A shallow protein surface built largely from loops poses an awkward chemical problem: exposed hydrophobic side chains need covering, while the backbone groups and charges beside them need partners to replace any water they lose. Here that surface belongs to a bacterial histidine triad nucleotide-binding protein, and the binder is a helical miniprotein of 83 residues. All structures and outcomes below are computed rather than measured, and real binding may differ.

Target: MNDSLFTKIRKGEIPGNIVYQDELCFAIEDIAPQAPIHILIIPIKEIEKVSDTSEEDINLLGHLLHVSKKIAQDHNLDNSYRLIINNGAKAGQTVFHIHVHLLGGKSLEWHPA

Starting binder: GGGGEESEEEEERRVVRRIERLFARLREVAEDGDDDDRSAVETLYRNFERARRRGNLRALRYLERMARELLERARRKRRARRQ

The predicted pose of the binder on its target:
């Protein structure tokens, strides 16, 4: 019904720094970065959580990971970065529009929980 | 002091006050909501505290929008449960 925060940023209705865009997804800089590189990769299709996807979304989800790799390469992160998808509020999700966190640019400690 | 250009510090204080009012509303709605609603409010509040401590006005502006969106989502879920 209402556009998500990320969709409003894509449409230019609120400010944000778009660093990538194609027909399936876009990417923005995180406003409160947790690493020297902290970028969000976001499908244009508004799906709240990964757990809400179906088989028709498999190619979309794969595309998000592919774009994450391309963005990491553009930022010289090649083989040293972390991708995080928070599914649900208990896992830290606060905007209910699927997004992949790309983190890099420093050594990242292992903190599974 | 009188009139003139608002400082970034003055804007920050106003944004913080608006966010605090939104959290009062969010806590009220989340009390009647599910675990997702309550957890989302807690997570967002922690992010707000971090941004406030760092004086990050850009993050605070986004947090205000995120709080409004979360409140709207929680209200929609509440209406759906009552039907």
């Amino acid at each position: 019904m209402n556009d998500s925060l990320f969709t409003k940023i894509r449409k230019g209705e609120i400010p944000g720094n778009i660093v990538y865009q194609d027909e399936l997804c876009f990417a923005i800089e995180d406003i409160a970065p947790q690493a020297p590189i902290h970028i969000l990769i976001i499908p244009i299709k508004e799906i709240e959580k990964v757990s809400d996807t179906s088989e028709e979304d498999i190619n979309l989800l794969g595309h998000l990971l592919h774009v994450s790799k391309k963005i990491a390469q553009d930022h010289n992160l090649d083989n040293s970065y972390r991708l995080i998808i928070n599914n649900g509020a208990k896992a830290g999700q606060t905007v209910f529009h699927i997004h992949v966190h790309l983190l890099g640019g420093k050594s990242l400690e292992w903190h599974p929980a | 002091g009188g009139g003139g250009e608002e400082s970034e510090e003055e804007e920050e204080r106003r944004v913080v006050r608006r966010i605090e009012r939104l959290f009062a509303r969010l806590r009220e709605v989340a009390e009647d909501g599910d675990d997702d609603d309550r957890s989302a409010v807690e997570t967002l509040y922690r992010n707000f505290e971090r941004a406030r401590r760092r004086g990050n006005l850009r993050a605070l502006r986004y947090l205000e929008r995120m709080a409004r969106e979360l409140l709207e989502r929680a209200r929609r879920k509440r209406r759906a449960r009552r039907q």

The binder's second helix starts against the target's loop from Ala89 to Phe96. Its third helix runs past the target's Leu5, Ile14 and Ile31 and reaches Glu48. Each candidate is compared with the parent, the best design up to that point.

With Y62M+E69D, predicted binding improves greatly over the starting design. On the third helix, Tyr62 touches the target's Ile31 and hydrogen-bonds to the Pro15 backbone; methionine gives up that bond but packs against both Leu5 and Ile31. Asp69 keeps glutamate's hydrogen bond to the target's Leu5 backbone while shedding contact with Ser4. A flexible hydrophobe and a shorter acid plausibly fit better, though their contributions cannot be separated here. Both enter the parent.

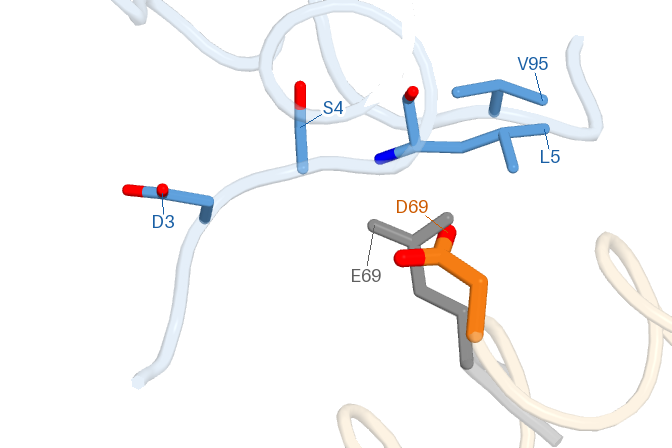
E69D beside the target's Asp3, Ser4, Leu5 and Val95, with the old side chain gray, the new one orange and target residues blue. Each close-up shows one of several predicted models, with close polar atoms joined by dashes; the text counts only contacts that most of the models share.

As a result of N47K, the binder is expected to gain affinity. Asn47, on the second helix, only grazes the target's Thr94, whereas lysine packs against it and forms a hydrogen bond. The extra reach probably helps, and Lys47 is carried forward.

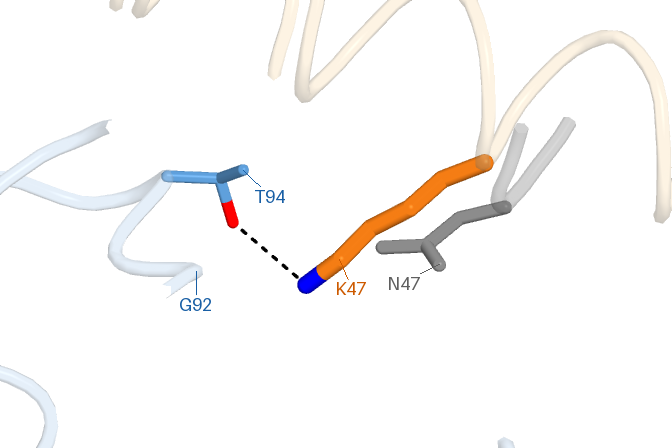
N47K near the target's Gly92 and Thr94.

The R73K candidate comes out as strongly affinity-lowering in the prediction. Arg73, on the third helix, forms a salt bridge with the target's Glu48 and packs against both Glu48 and Phe96. Lysine keeps only the salt bridge, and several second-helix contacts disappear too. Charge alone seems insufficient without the broad, flat guanidinium group. Arg73 stays.

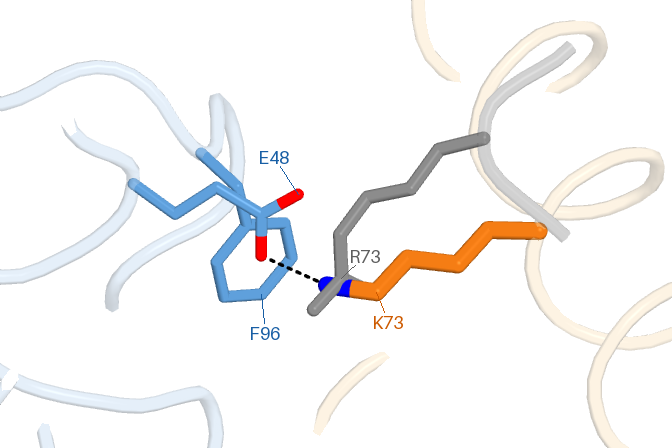
R73K with the target's Glu48 and Phe96.

Consider D69N, which hurts predicted binding. The amide is about the size of aspartate, yet it loses the hydrogen bond to the target's Leu5 backbone and merely brushes Leu5 and Val95. A salt bridge from binder Glu72 to target Lys8 also goes. Leu5 lies at the start of a short helix, where exposed backbone NH groups would be expected to favor a carboxylate, and the parent keeps Asp69.

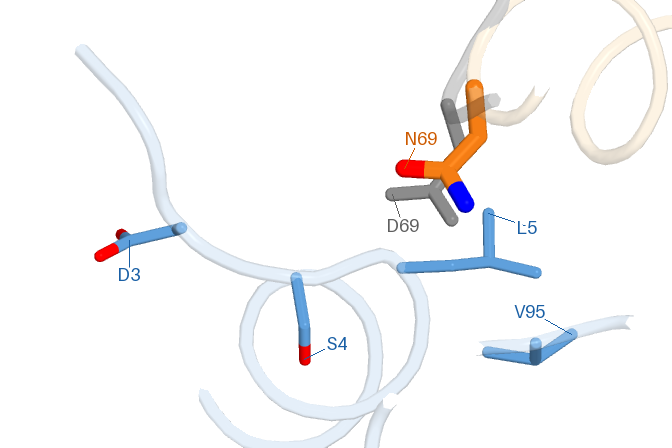
D69N among the target's Asp3, Ser4, Leu5 and Val95.

Modelled with the target, L44K+R73V appears to be a far weaker binder and is dropped. The pose is too uncertain to assign new contacts. Lysine puts a charge where the second helix's Leu44 meets the target's Thr94, and valine is too short to reproduce arginine's reach to Glu48; either could be responsible.

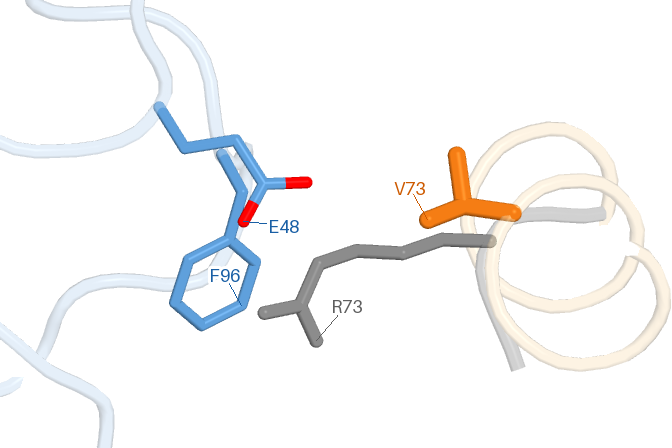
R73V laid onto the parent's pose, beside the target's Glu48 and Phe96.

For M66L+R73E, predicted binding is greatly weakened relative to the parent, again without a reliable pose. Met66 on the third helix normally rests against the target's Val95. Glutamate at 73 would face the like charge of the target's Glu48, making it the likelier culprit, but leucine is not tested alone. Neither is kept.

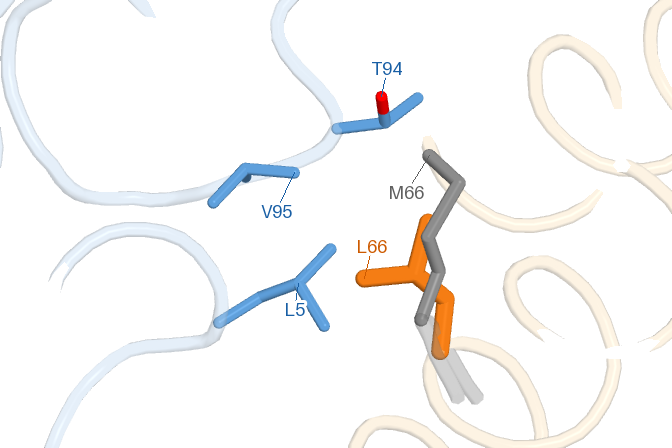
M66L near the target's Leu5, Thr94 and Val95.

Following D69H, much of the predicted affinity is lost. Histidine touches the target's Ser4 but gives up both the packing and the backbone hydrogen bond at Leu5, and binder Glu72 again parts from target Lys8. The ring seems a poor substitute for a compact carboxylate, so Asp69 remains.

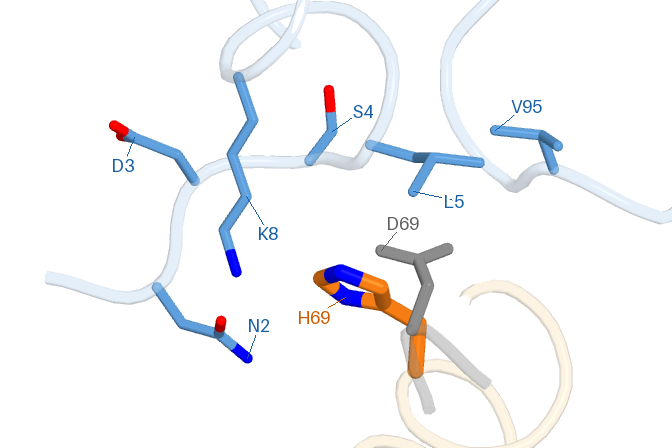
D69H with the target's Asn2 through Leu5, Lys8 and Val95.

The model classes R65H as affinity-enhancing. In the parent, Arg65 on the third helix packs against the target's Ile14 alone; histidine touches both Ile14 and Leu5. A compact, mostly neutral ring may suit this hydrophobic patch better than a long cation. His65 joins the parent.

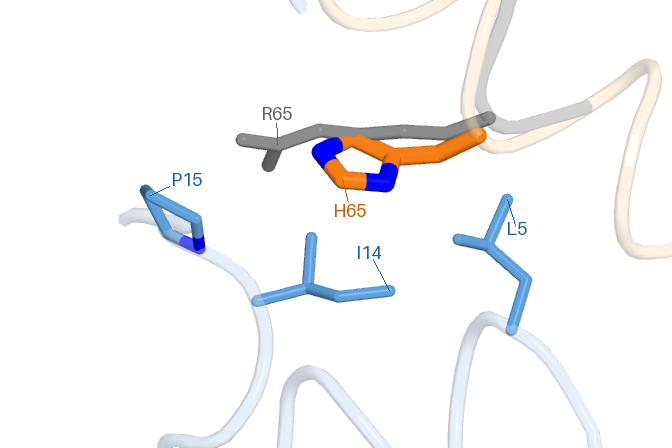
R65H beside the target's Leu5, Ile14 and Pro15.

Now take D69E, which is predicted to hurt binding. Glutamate preserves the hydrogen bond to the target's Leu5 backbone and adds Ser4 contact. Elsewhere, binder Met62 reaches target Ile9 and binder Arg76 pairs with target Glu48, while the Glu72 bridge to Lys8 breaks. More contacts evidently need not mean a better design; the longer acid may cost more to hold in place. Aspartate is retained.

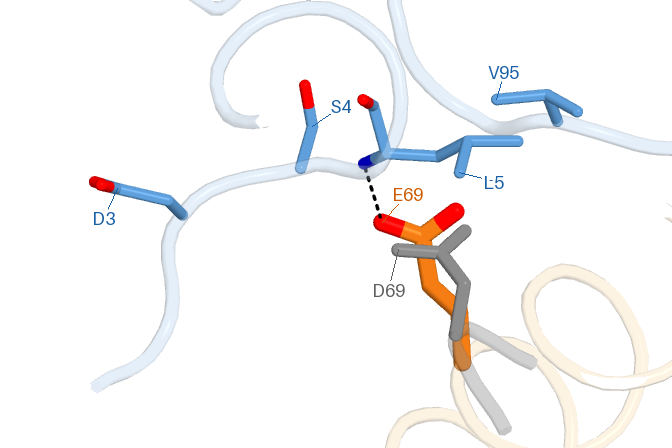
D69E next to the target's Asp3, Ser4, Leu5 and Val95.

The modelled S39R+D69Q complex suggests a weaker binder. On the second helix, Arg39 extends serine's contact with the target's Ala89 to Lys90, bringing two positive side chains close. Gln69 hydrogen-bonds to the target's backbone at both Asp3 and Leu5, but lacks aspartate's charge, and the surrounding contacts shift as they do with glutamate. Either replacement might account for the loss, and both are set aside.

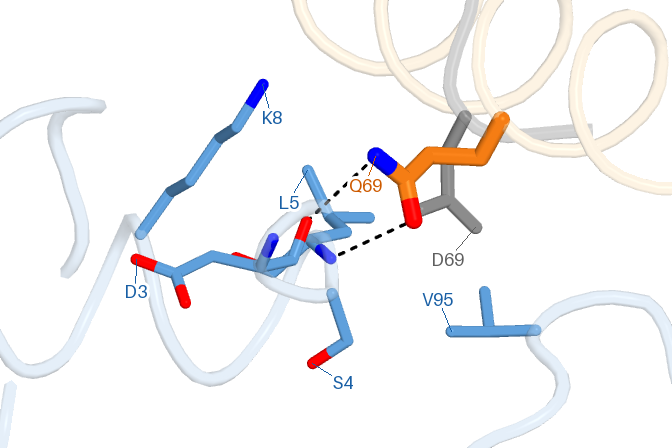
D69Q with the target's Asp3, Ser4, Leu5, Lys8 and Val95.

With M62V, the prediction is for much weaker binding than the parent's. Valine still touches the target's Ile31 but no longer reaches Leu5. Hydrophobicity alone appears inadequate, since spanning the two takes length, and valine is also less comfortable in a helix. Met62 stays.

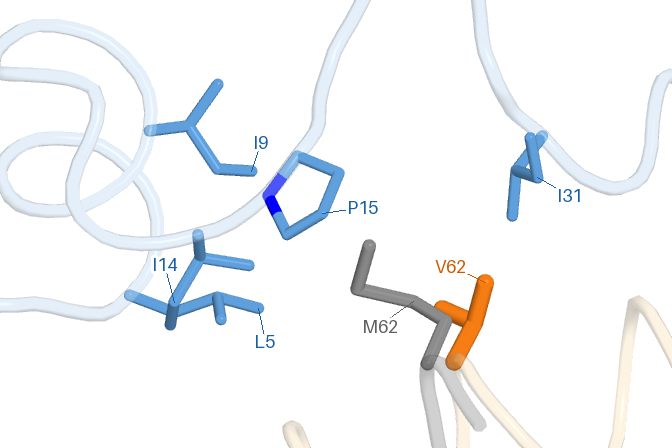
M62V among the target's Leu5, Ile9, Ile14, Pro15 and Ile31.

Introducing K47R+L70I costs a great deal of expected affinity. Arginine loses lysine's hydrogen bond and hardly meets the target's Thr94, while isoleucine on the third helix loses Leu70's steady contact with Phe96. Binder Asp35 and Asp36 gain contacts, but Ala40, Leu44 and Met66 lose theirs along the target's Thr94 to Phe96 stretch. Two conservative replacements together seem to unseat this region, and neither is adopted.

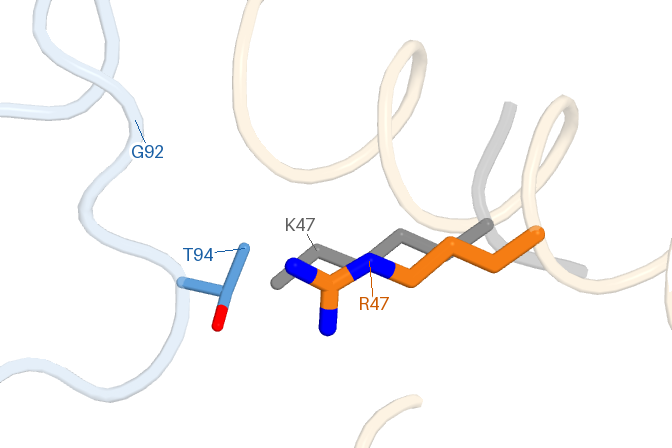
K47R near the target's Gly92 and Thr94.

M66V is scored as affinity-preserving in the model. Valine maintains contact with the target's Val95 and adds Thr94, while binder Lys47 gains a hydrogen bond to the target's Gly92 backbone. This position seems to tolerate a smaller hydrophobe, but without a clear advantage the parent keeps Met66.

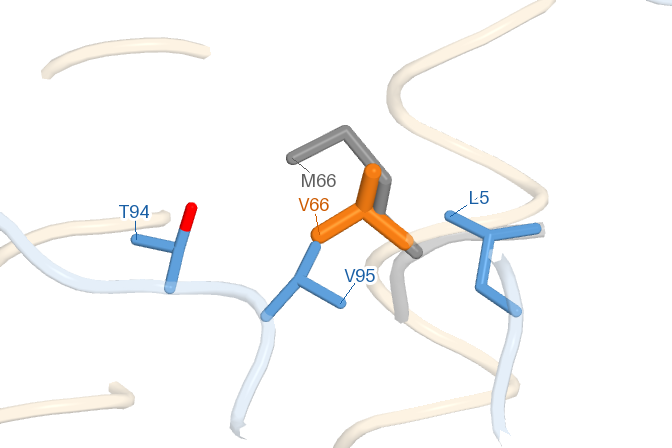
M66V beside the target's Leu5, Thr94 and Val95.

Turn to S39V+R73Y, which helps predicted binding. Val39 packs against the target's Lys90 as well as Ala89. Tyr73 trades the Glu48 salt bridge for a hydrogen bond, keeps the packing on Glu48 and Phe96, and removes a positive charge close to the target's Lys49. Binder His65 and Met66 lose their contacts with Leu5 and Val95, respectively. A flat side chain with a polar tip may be what 73 needs, although valine could supply some or all of the gain. Both are carried forward.

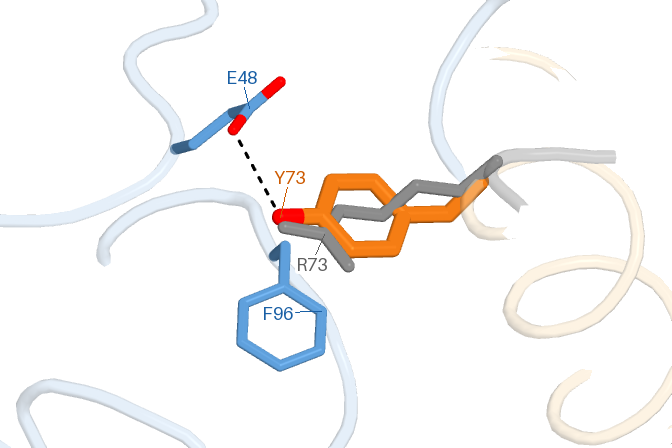
R73Y with the target's Glu48 and Phe96.

In the modelled complex, R58W+Y73I looks like a much weaker binder. Tryptophan on the third helix makes only glancing contact with the target's Ile31, against which Arg58 packs. Ile73 retains Phe96 but abandons Glu48, and binder Asp35 loses its salt bridge to target Lys90. The result is consistent with 73 needing both partners, though tryptophan may contribute. The parent stands.

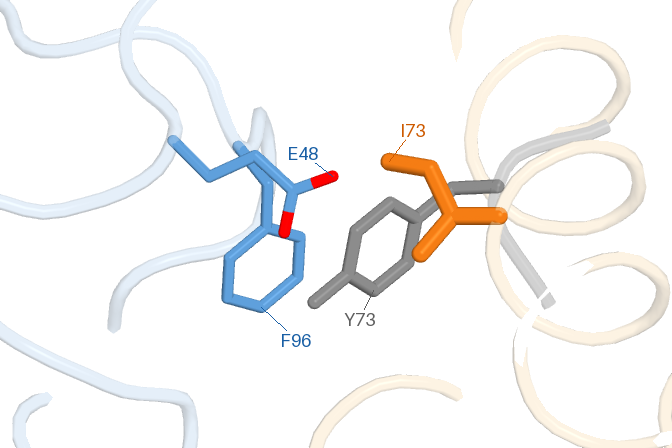
Y73I with the target's Glu48 and Phe96.

For D69E in this newer parent, predicted binding is again weakened. The hydrogen bond to the target's Leu5 backbone survives, Ser4 contact returns, binder His65 regains Leu5, and binder Glu72 hydrogen-bonds to target Asn2. These contacts do not explain the decline, but its recurrence supports a preference for the shorter acid, which stays.

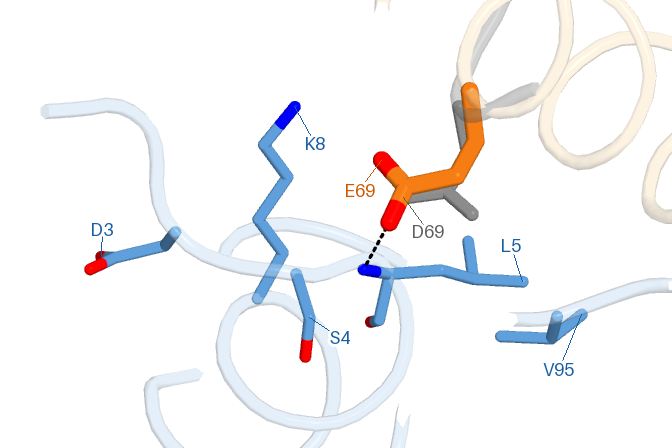
D69E beside the target's Asp3, Ser4, Leu5, Lys8 and Val95.

After E20R, predicted affinity is essentially neither gained nor lost. Position 20 is on the first helix, and neither side chain makes a persistent contact with the target, which probably explains why reversing the charge matters so little. Glu20 is left in place.

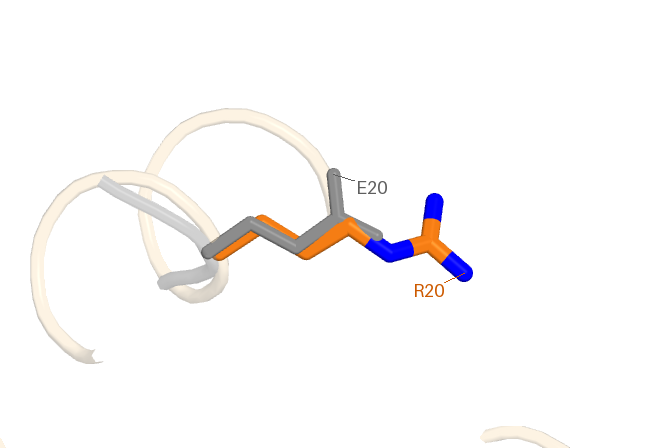
E20R, with no target residue close enough to be drawn.

The R58K candidate is predicted to preserve affinity. Lysine packs against the target's Ile31 as arginine does, suggesting that the aliphatic stem they share is enough. The parent keeps Arg58.

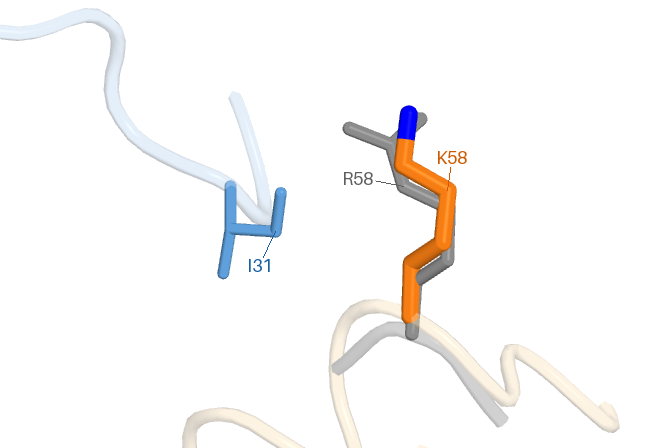
R58K next to the target's Ile31.

The best design overall combines S39V, N47K, Y62M, R65H, E69D and R73Y. It is predicted to bind far better than the starting design, with a confidently modelled interface.

Final binder: GGGGEESEEEEERRVVRRIERLFARLREVAEDGDDDDRVAVETLYRKFERARRRGNLRALRMLEHMARDLLEYARRKRRARRQ

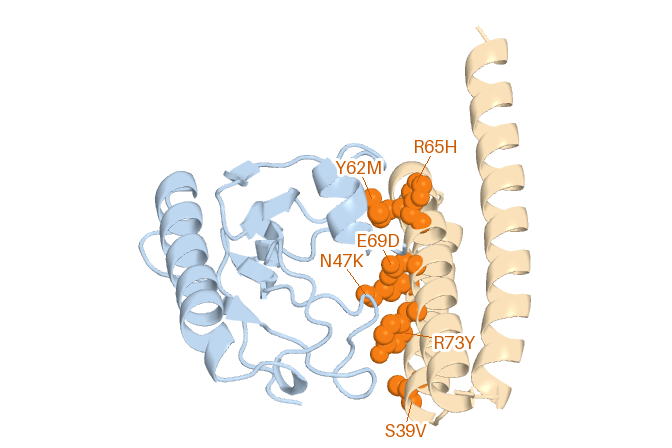
The final complex, with the target pale blue, the binder pale orange and side chains that differ from the start as orange spheres.

Against this target, the predictions favor a third helix with a long, flexible hydrophobe at 62, where methionine covers the target's Leu5, Ile9 and Ile31, and histidine at 65 against Ile14. Position 69 wants a short acid at the Leu5 backbone, with aspartate preferred to glutamate, asparagine and histidine. Position 73 appears to need a flat side chain that both packs on Phe96 and bonds to Glu48, as tyrosine and arginine do, with binder Leu70 also resting on Phe96. Positions 58 and 66 allow some latitude, accepting lysine and valine respectively.

On the second helix, the favored design sets Val39, Ala40, Thr43 and Leu44 along the target's Ala89 to Phe96 loop and pairs Asp35 with Lys90. Lysine is preferred to asparagine at 47, although its Thr94 contact is not evident in the final model. The predictions argue against shortening 62 to valine, lengthening or neutralizing the acid at 69, and any side chain at 73 that gives up either of its two partners.